Side-chain changes in an antibody Fv against a Bordetella STAS-domain protein

A tyrosine projects from a helix of the target, and loops from both chains of the starting antibody meet around it. The target is a predicted NTP-binding protein from Bordetella that contains a STAS domain. Every structure and outcome described here is computed, and none comes from a binding measurement.

Target sequence: MVRFHTLRLDGELNIYRAQDTRQQLLRTVAGLASQPEPQALDIDLSGVSEIDTSGVQLLLATMRYAQSQGMDTRLVRHSVAVVEAMTLLGLDGYLSNTPQGKAAVQTQAPRPSADF

Starting Fv: VH: QVQLVQSGAEVKKPGASVKVSCKASGYNFGSYLIHWVRQAPGQGLEWMGWIKPNSGKTNYAQKVQGRVTMTADTSTSTAYMDLRSLRSDDTAVYYCARNEVLKGLAVWGQGTTVTVSS VL: DIVMTQTPLSLSVTPGQPASISCKSSQSLLLDFDLYLLYWYLQKPGQPPQLLIYEHSKRASGVPDRFSGSGSGTDFTLKISRVEAEDVGIYYCMQNVDIPPTFGQGTKVEIK

A model of the two together, with the target as the first chain:
Amino acid sequence: MVRFHTLRLDGELNIYRAQDTRQQLLRTVAGLASQPEPQALDIDLSGVSEIDTSGVQLLLATMRYAQSQGMDTRLVRHSVAVVEAMTLLGLDGYLSNTPQGKAAVQTQAPRPSADF
Amino acid sequence: QVQLVQSGAEVKKPGASVKVSCKASGYNFGSYLIHWVRQAPGQGLEWMGWIKPNSGKTNYAQKVQGRVTMTADTSTSTAYMDLRSLRSDDTAVYYCARNEVLKGLAVWGQGTTVTVSS
Amino acid sequence: DIVMTQTPLSLSVTPGQPASISCKSSQSLLLDFDLYLLYWYLQKPGQPPQLLIYEHSKRASGVPDRFSGSGSGTDFTLKISRVEAEDVGIYYCMQNVDIPPTFGQGTKVEIK
């Protein structure tokens, strides 16, 4: 059985905050990847008030890295700021509804947009 | 303390299959990826794939996709690599290695020599 | 696939002298900001590989401080400040920023 862990990000996800947020995300991936039960990570973006290109790249790098460690990840509950940034960058494929009640882990590699 | 002990050497004919085992001890087996890496005689290291034992999730190198199956038995703390339709260029030492997040392949098994000859 | 190119492929070093091995990647190994997923391994004769350096510059547990890693982007270097007899073997760089993980072709280090 796969257990979903939710990590909520709040505030600005920009170049000034990205290194601290990166450490938080990498520590979360490392902690979950070492659990006895299978773990998956939902990154809750509902509290993200501002995001720039460095913030988007950090989210994508974290998802790629988690996949390389055998962990399924998803971006969930996108704020308006996140939706606008992802849409502008052609990354609409990462904008999904929260899959409440789903048993299956979303394991697809994020599809790179041809527009980015 | 952390140890990976592999099964013994194998001699196979072309077209056969081989299943190499990797028994882990000294840590929580289910929590760490096990990578498989091979080394042909006189050659460098070639990644074959990994398995996450607690989920059974795998990722295989494209070169061996379709011929390899990696499995794990958490009750015996043992990972397996099954390579089918063997060819002479599959002759190699096969290693299992435990991945640690960010640190990479920190613990390696002793290697299993597989020889494929007519 | 990211191609990893090591130079030289072979090194013969007088004991106590320094050695330097270059590893170049076909793409940046930057995961994010200052984090490079570049590793160095030593395979001593008759042994499996052992981890020396991770995150391009961090020494693994028990690795002597005469080993150091440096570099950025696509260009990385392993240095041994004073080569000892126990340092003989084949050194490999590896990247794990992209799937599949890939290794350099190896650098054989010998004592002359």

Antibody residues are marked heavy or light and numbered sequentially along each chain; unmarked residues belong to the target. At the start, the tyrosine, Y65, touches heavy V101 and L102 and light L31 and L37. The heavy chain also covers Q69 and the loops around P36 and G70, while the light chain reaches R22 and S68. Each design is built on and compared with the template, the best design so far.

Design 1. Heavy W50N + heavy K57L + heavy L102F + light V97E scores below the starting Fv. In the template, heavy W50 rests on G70, heavy K57 forms a salt bridge with D72, heavy L102 lies against Y65, and light V97 grazes R64. The design has no reliable pose, so its contacts are unknown, but losing the tryptophan ring and the charge opposite D72 is a plausible cost.

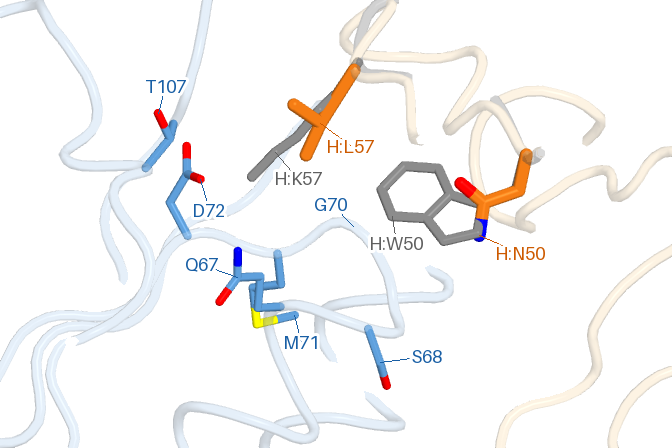
Heavy K57L + heavy W50N, laid onto the template's pose near S68, G70 and D72, with old side chains gray, new ones orange and target residues blue. These views use one predicted model apiece and draw its polar contacts as dashes; the discussion ignores those that don't recur across predictions.

Design 2. Light N96D is predicted to be strongly beneficial and becomes the template. The asparagine in CDR-L3 only brushes Q69, whereas the aspartate hydrogen-bonds to it, probably because a carboxylate is a good acceptor for the glutamine amide. Heavy W50 and K52 gain hydrogen bonds to the backbone of S68 and G70, respectively, and heavy S31 settles against Q35. Heavy N54 loses its bond to Q35 and heavy S55 leaves P38, so the benefit may involve a wider adjustment of the interface.

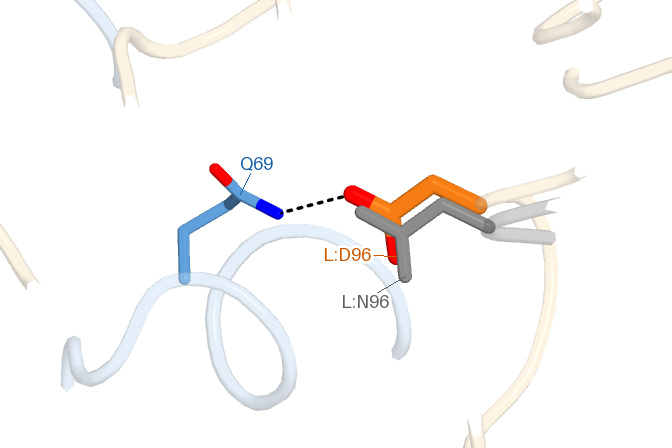
Light N96D beside Q69.

Design 3. Heavy G30L is predicted to be neutral and is not kept. The glycine in CDR-H1 has no consistent partner, and the leucine reaches P36. Heavy N54 and S55 recover their earlier contacts, but heavy N28 leaves P36 and heavy S31 no longer packs against Q35, which suggests that gains and losses cancel.

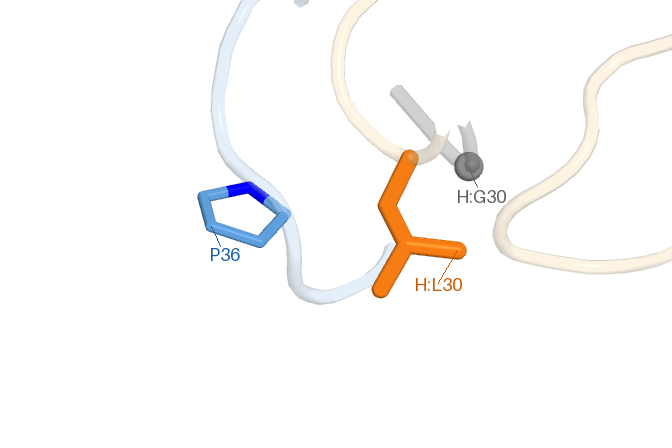
Heavy G30L beside P36.

Design 4. Heavy L33S + heavy K57R + heavy V101K + light L31Y scores far below the template. The model cannot place this design with confidence. Heavy V101 normally sits among A30, Y65 and Q69, and light L31 among L26, A61 and Y65; these largely nonpolar spaces may not accept a charge or a bulky ring. The design also alters heavy L33 against Q69 and the partner of D72, so no single change can be blamed.

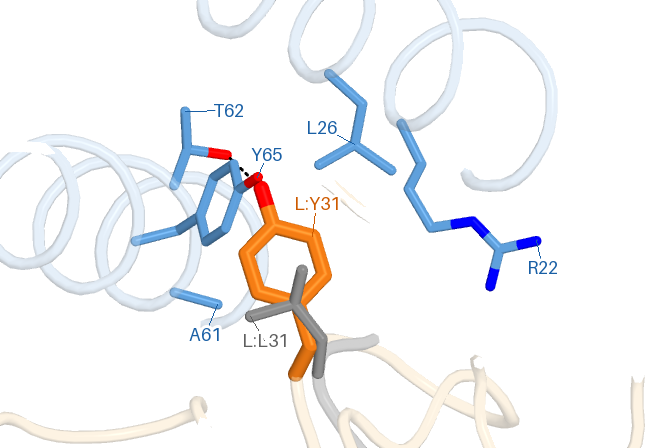
Light L31Y among R22, L26, A61 and Y65.

Design 5. Light D32S is expected to help and is carried forward. This CDR-L1 residue keeps the hydrogen bond from its backbone to R22, and its packing moves from L58 to R22, while heavy K52 loses its bond to G70. The aspartate forms no salt bridge with the arginine, so a smaller, uncharged side chain may fit better at little cost.

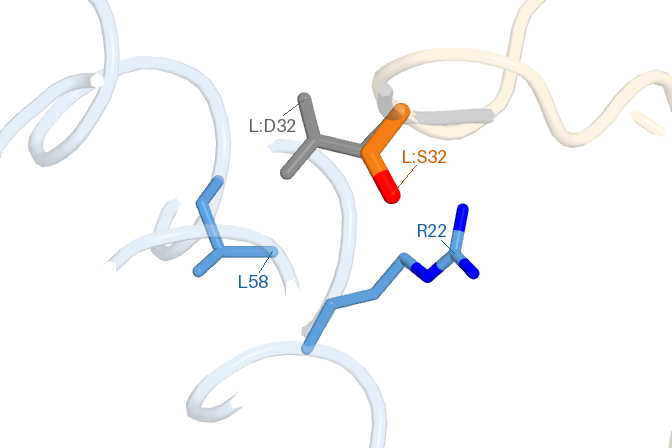
Light D32S with R22 and L58.

Design 6. Heavy L33R + heavy S55I + light L31I + light D98G is predicted to be strongly deleterious. No dependable pose emerges. In the template, heavy L33 meets Q69, heavy S55 meets P38, light L31 fits among L26, A61 and Y65, and light D98 lies at the edge of R64. Crowding by the arginine or a poor fit of the β-branched isoleucines could contribute.

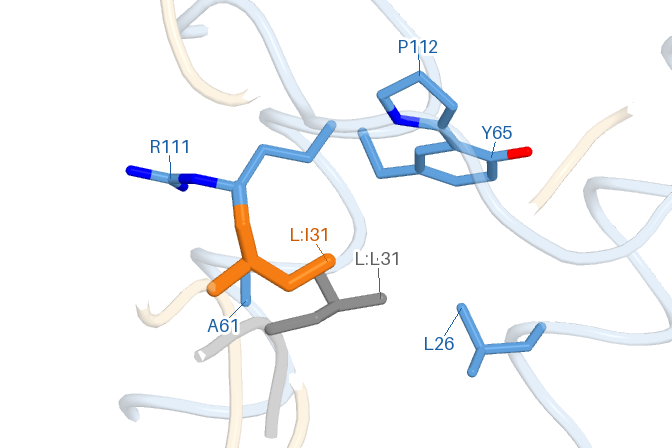
Light L31I near L26, A61 and Y65.

Design 7. Heavy N28M scores about level with the template, which stays unchanged. Methionine lies against P36 as asparagine does, and heavy K52 regains its bond to the G70 backbone. The proline contact appears indifferent to which of these side chains supplies it.

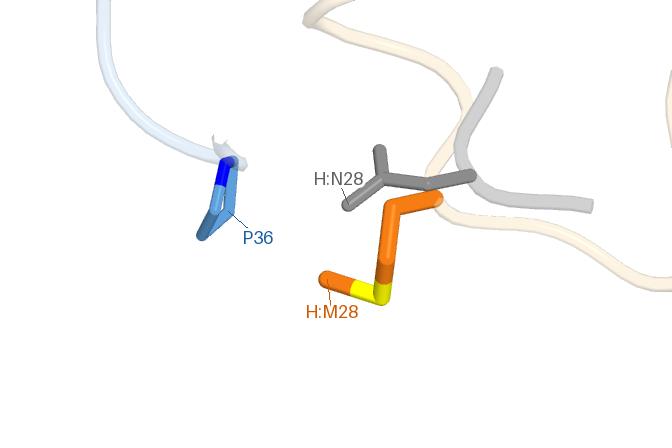
Heavy N28M beside P36.

Design 8. Heavy G30L + light L35F + light V97Y + light D98E scores above the template and replaces it. Heavy L30 reaches P36, and light F35 extends the leucine's contact with R22 to L26. Light Y97 packs against R64 and hydrogen-bonds to it through both backbone and side chain, where valine has no stable contact. Light E98, like the aspartate, only skims R64.

Heavy K52 bonds to G70 again, while the salt bridge from light D34 to R22, the contact of light L31 with Y65 and the bond from heavy S31 to Q35 disappear. Since heavy G30L alone is neutral in design 3, the new aromatic contacts are a plausible source of the gain, although neither is isolated.

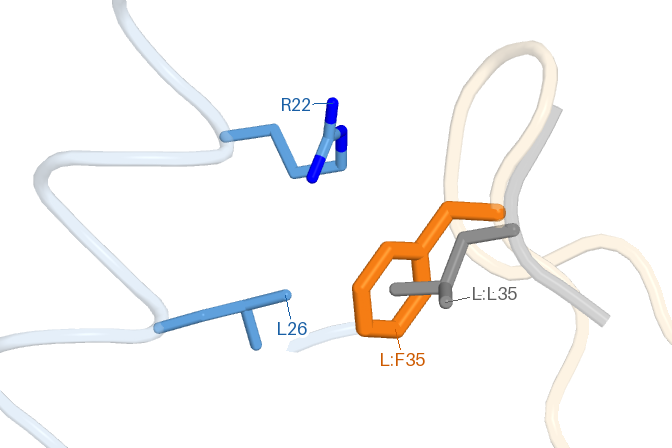
Light L35F with R22 and L26.

Design 9. Heavy N99P + heavy L102I + light D96G + light I99M is expected to hurt severely. Heavy N99 and light D96 both hydrogen-bond to Q69 in the template, and neither proline nor glycine has a side chain that can do so. Both may also reshape their loops. Without a trustworthy pose, the fate of the heavy L102 contacts with L26 and Y65 and the light I99 contact with S68 is unknown.

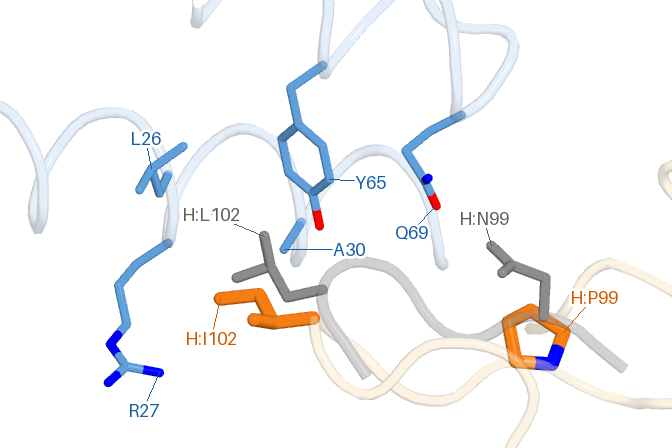
Heavy L102I + heavy N99P near L26, A30, Y65 and Q69.

Design 10. Light I99L makes no appreciable predicted difference, and the template stands. Either isomer rests on S68, consistent with their similar size and nonpolar character. Light Y97 loses its backbone hydrogen bond to R64 without evident penalty.

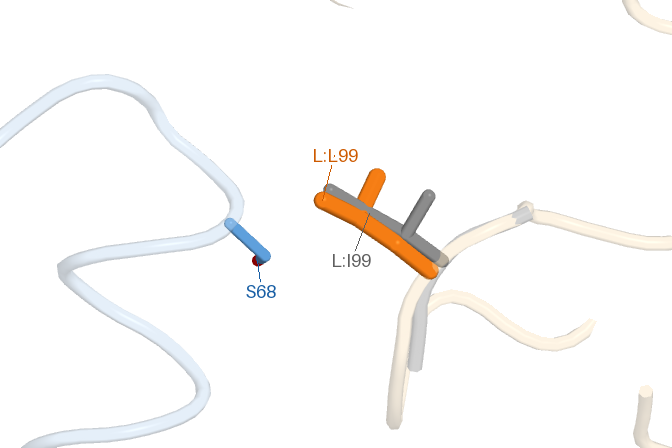
Light I99L beside S68.

Design 11. Light L30M + light I99L + light P101T is predicted to be beneficial and becomes the template. The backbone of light M30 hydrogen-bonds to Q57, where the leucine has no lasting contact, and light L99 touches Q67 as well as S68. Neither proline nor threonine at light 101 engages the target steadily.

Nearby, light L31 gains packing with R22, light S32 a hydrogen bond to R22, and light D96 packing with Y65. Heavy V101 leaves A33, and light Y97 loses its backbone bond to R64. Because light I99L alone is neutral, the benefit probably needs at least one of the other changes, perhaps through repositioning of the light-chain loops.

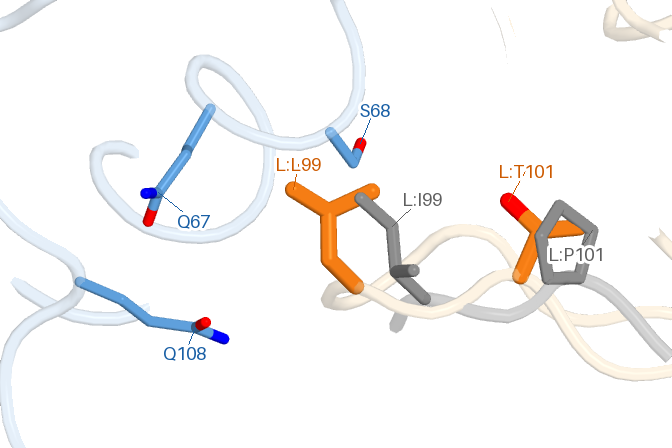
Light I99L + light P101T near Q67 and S68.

Design 12. Heavy L33D + light L37A + light Y97M scores below the template. Heavy D33 keeps little of the leucine's contact with Q69, and light A37 still touches Y65 but with a smaller side chain. Light M97 retains A61 and packs against R64, yet lacks the tyrosine's backbone-to-backbone bond with Y65. Light L31 also leaves R22 and A61. Thinner packing along this helix may outweigh the contacts gained by the heavy chain, such as heavy V101 with A33.

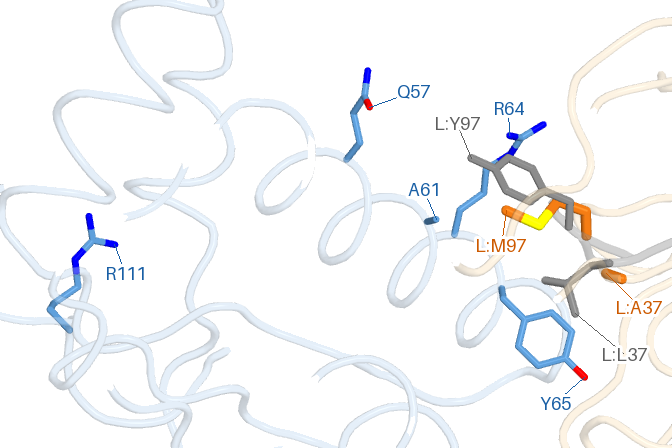
Light Y97M + light L37A near A61, R64 and Y65.

Design 13. Heavy L102I + light Y39I + light D96N + light E98Q is predicted to be neutral and is not adopted. Heavy I102 preserves the leucine's contacts with L26 and Y65, and light I39 gives up only a marginal touch on Y65. Light N96 keeps the backbone bond to S68 but loses Y65 and Q69. Light Q98 trades salt bridges with R64 and R111 for a hydrogen bond to R64. The contacts do not explain why reversing the change from design 2 costs so little in this combination.

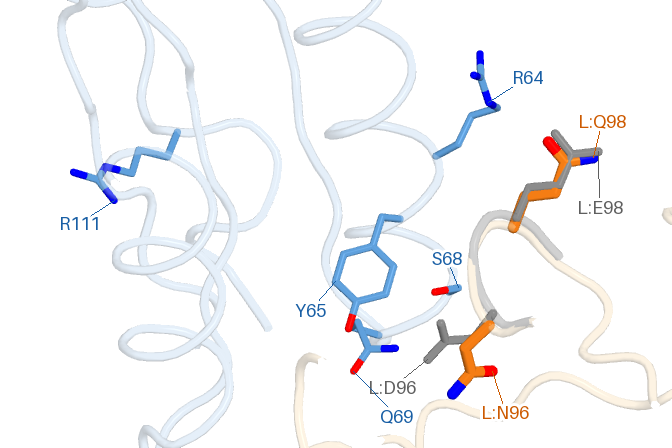
Light E98Q + light D96N with R64, Y65, S68, Q69 and R111.

Design 14. Light Y36H scores about the same as the template and is set aside. Neither ring makes a persistent target contact. Light E98 loses its salt bridge to R111, which suggests, as design 13 does, that this pairing contributes little.

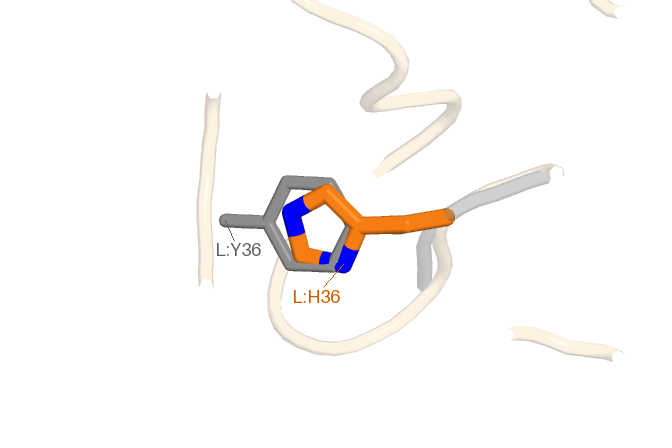
Light Y36H, with no target residue close enough to be drawn.

Design 15. Heavy S31Y + heavy V101I + light E98D + light L99D falls far below the template. Its pose is uncertain, leaving only the old contacts as a guide. Larger residues may crowd heavy 31, where serine bonds to the S34 backbone, and heavy 101, where valine fits among A30, Y65 and Q69. The shorter light D98 may not reach R64 and R111, and light D99 brings charge to a spot where leucine packs against Q67 and S68.

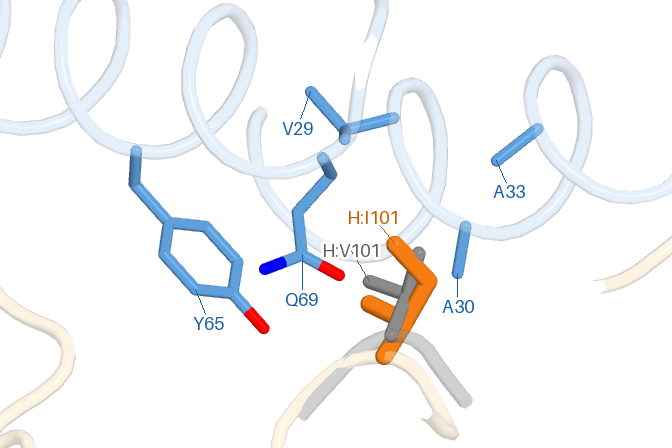
Heavy V101I among V29, A30, A33, Y65 and Q69.

Design 16. Light L99Y is expected to hurt. Leucine covers Q67 and S68, whereas tyrosine finds no stable contact. Light D96 also loses its packing with Y65 and its backbone bond to S68, and light E98 loses R111. The ring is probably too bulky here and disturbs the neighboring part of CDR-L3.

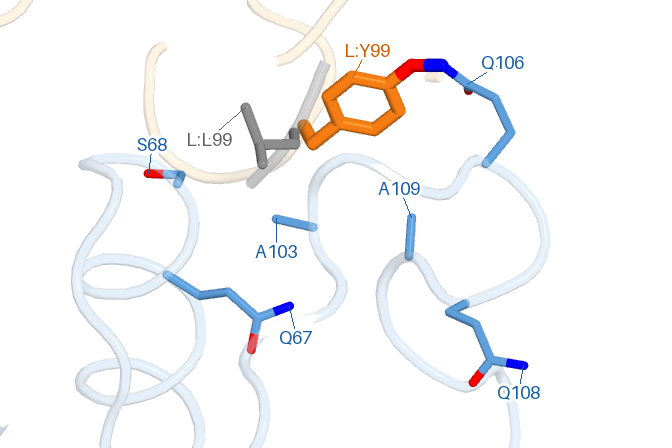
Light L99Y near Q67 and S68.

Design 17. Heavy W50K + heavy N54W + light L31W + light L37Y is predicted to be highly deleterious. No convincing placement is found. The changes remove the heavy W50 ring from S68 and G70, and the heavy N54 amide from the backbone of Q35 and P36. They also put large rings where light L31 meets R22, L26 and A61 and light L37 meets Y65. Lost hydrogen bonds and crowding are both possible causes.

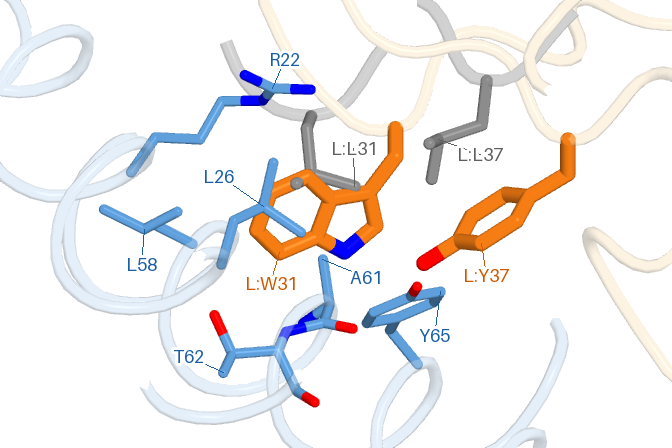
Light L31W + light L37Y near R22, L26, A61 and Y65.

Design 11 is the best overall, scoring far above the starting Fv with a confidently predicted interface. It carries heavy G30L together with light L30M + D32S + L35F + N96D + V97Y + D98E + I99L + P101T.

Final Fv: VH: QVQLVQSGAEVKKPGASVKVSCKASGYNFLSYLIHWVRQAPGQGLEWMGWIKPNSGKTNYAQKVQGRVTMTADTSTSTAYMDLRSLRSDDTAVYYCARNEVLKGLAVWGQGTTVTVSS VL: DIVMTQTPLSLSVTPGQPASISCKSSQSLMLSFDFYLLYWYLQKPGQPPQLLIYEHSKRASGVPDRFSGSGSGTDFTLKISRVEAEDVGIYYCMQDYELPTTFGQGTKVEIK

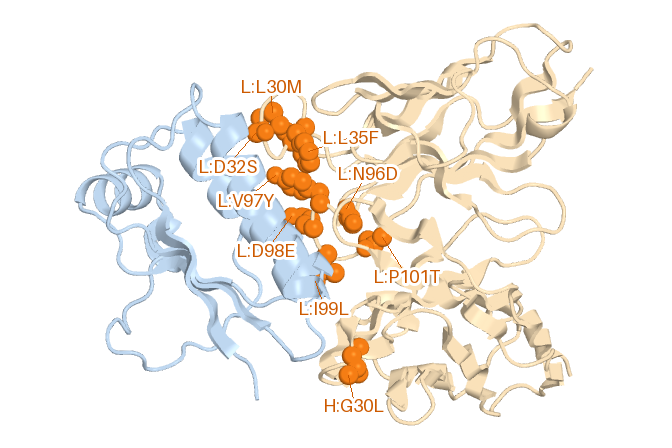
The whole final complex, with the target pale blue, the antibody pale orange and side chains that differ from the start as orange spheres.

The predictions favor a binder that surrounds Y65 and the adjoining surface of L26, A30 and A61 with medium-sized aliphatic side chains: valine at heavy 101, leucine or isoleucine at heavy 102, and leucine at light 31 and 37. Q69 takes packing from heavy L33 and hydrogen bonds from heavy N99 and light D96. That aspartate gives the largest isolated gain, although asparagine is tolerated in one later combination. Near R22, serine is preferred to aspartate at light 32. Aromatic residues at light 35 and 97 and glutamate at light 98, facing R64, are favored as part of a group.

The best model also keeps heavy S31, W50, K52 and N54 bonded to the target backbone and heavy K57 paired with D72, while heavy 28 and 30 and light 36 tolerate the changes tried. The clearest thing to avoid is tyrosine at light 99, where leucine or isoleucine suits S68. On the weaker evidence of combined changes, the predictions also disfavor large rings at light 31, polar or charged residues at heavy 33, replacement of heavy W50 or V101, and removal of the hydrogen-bond partners of Q69 together.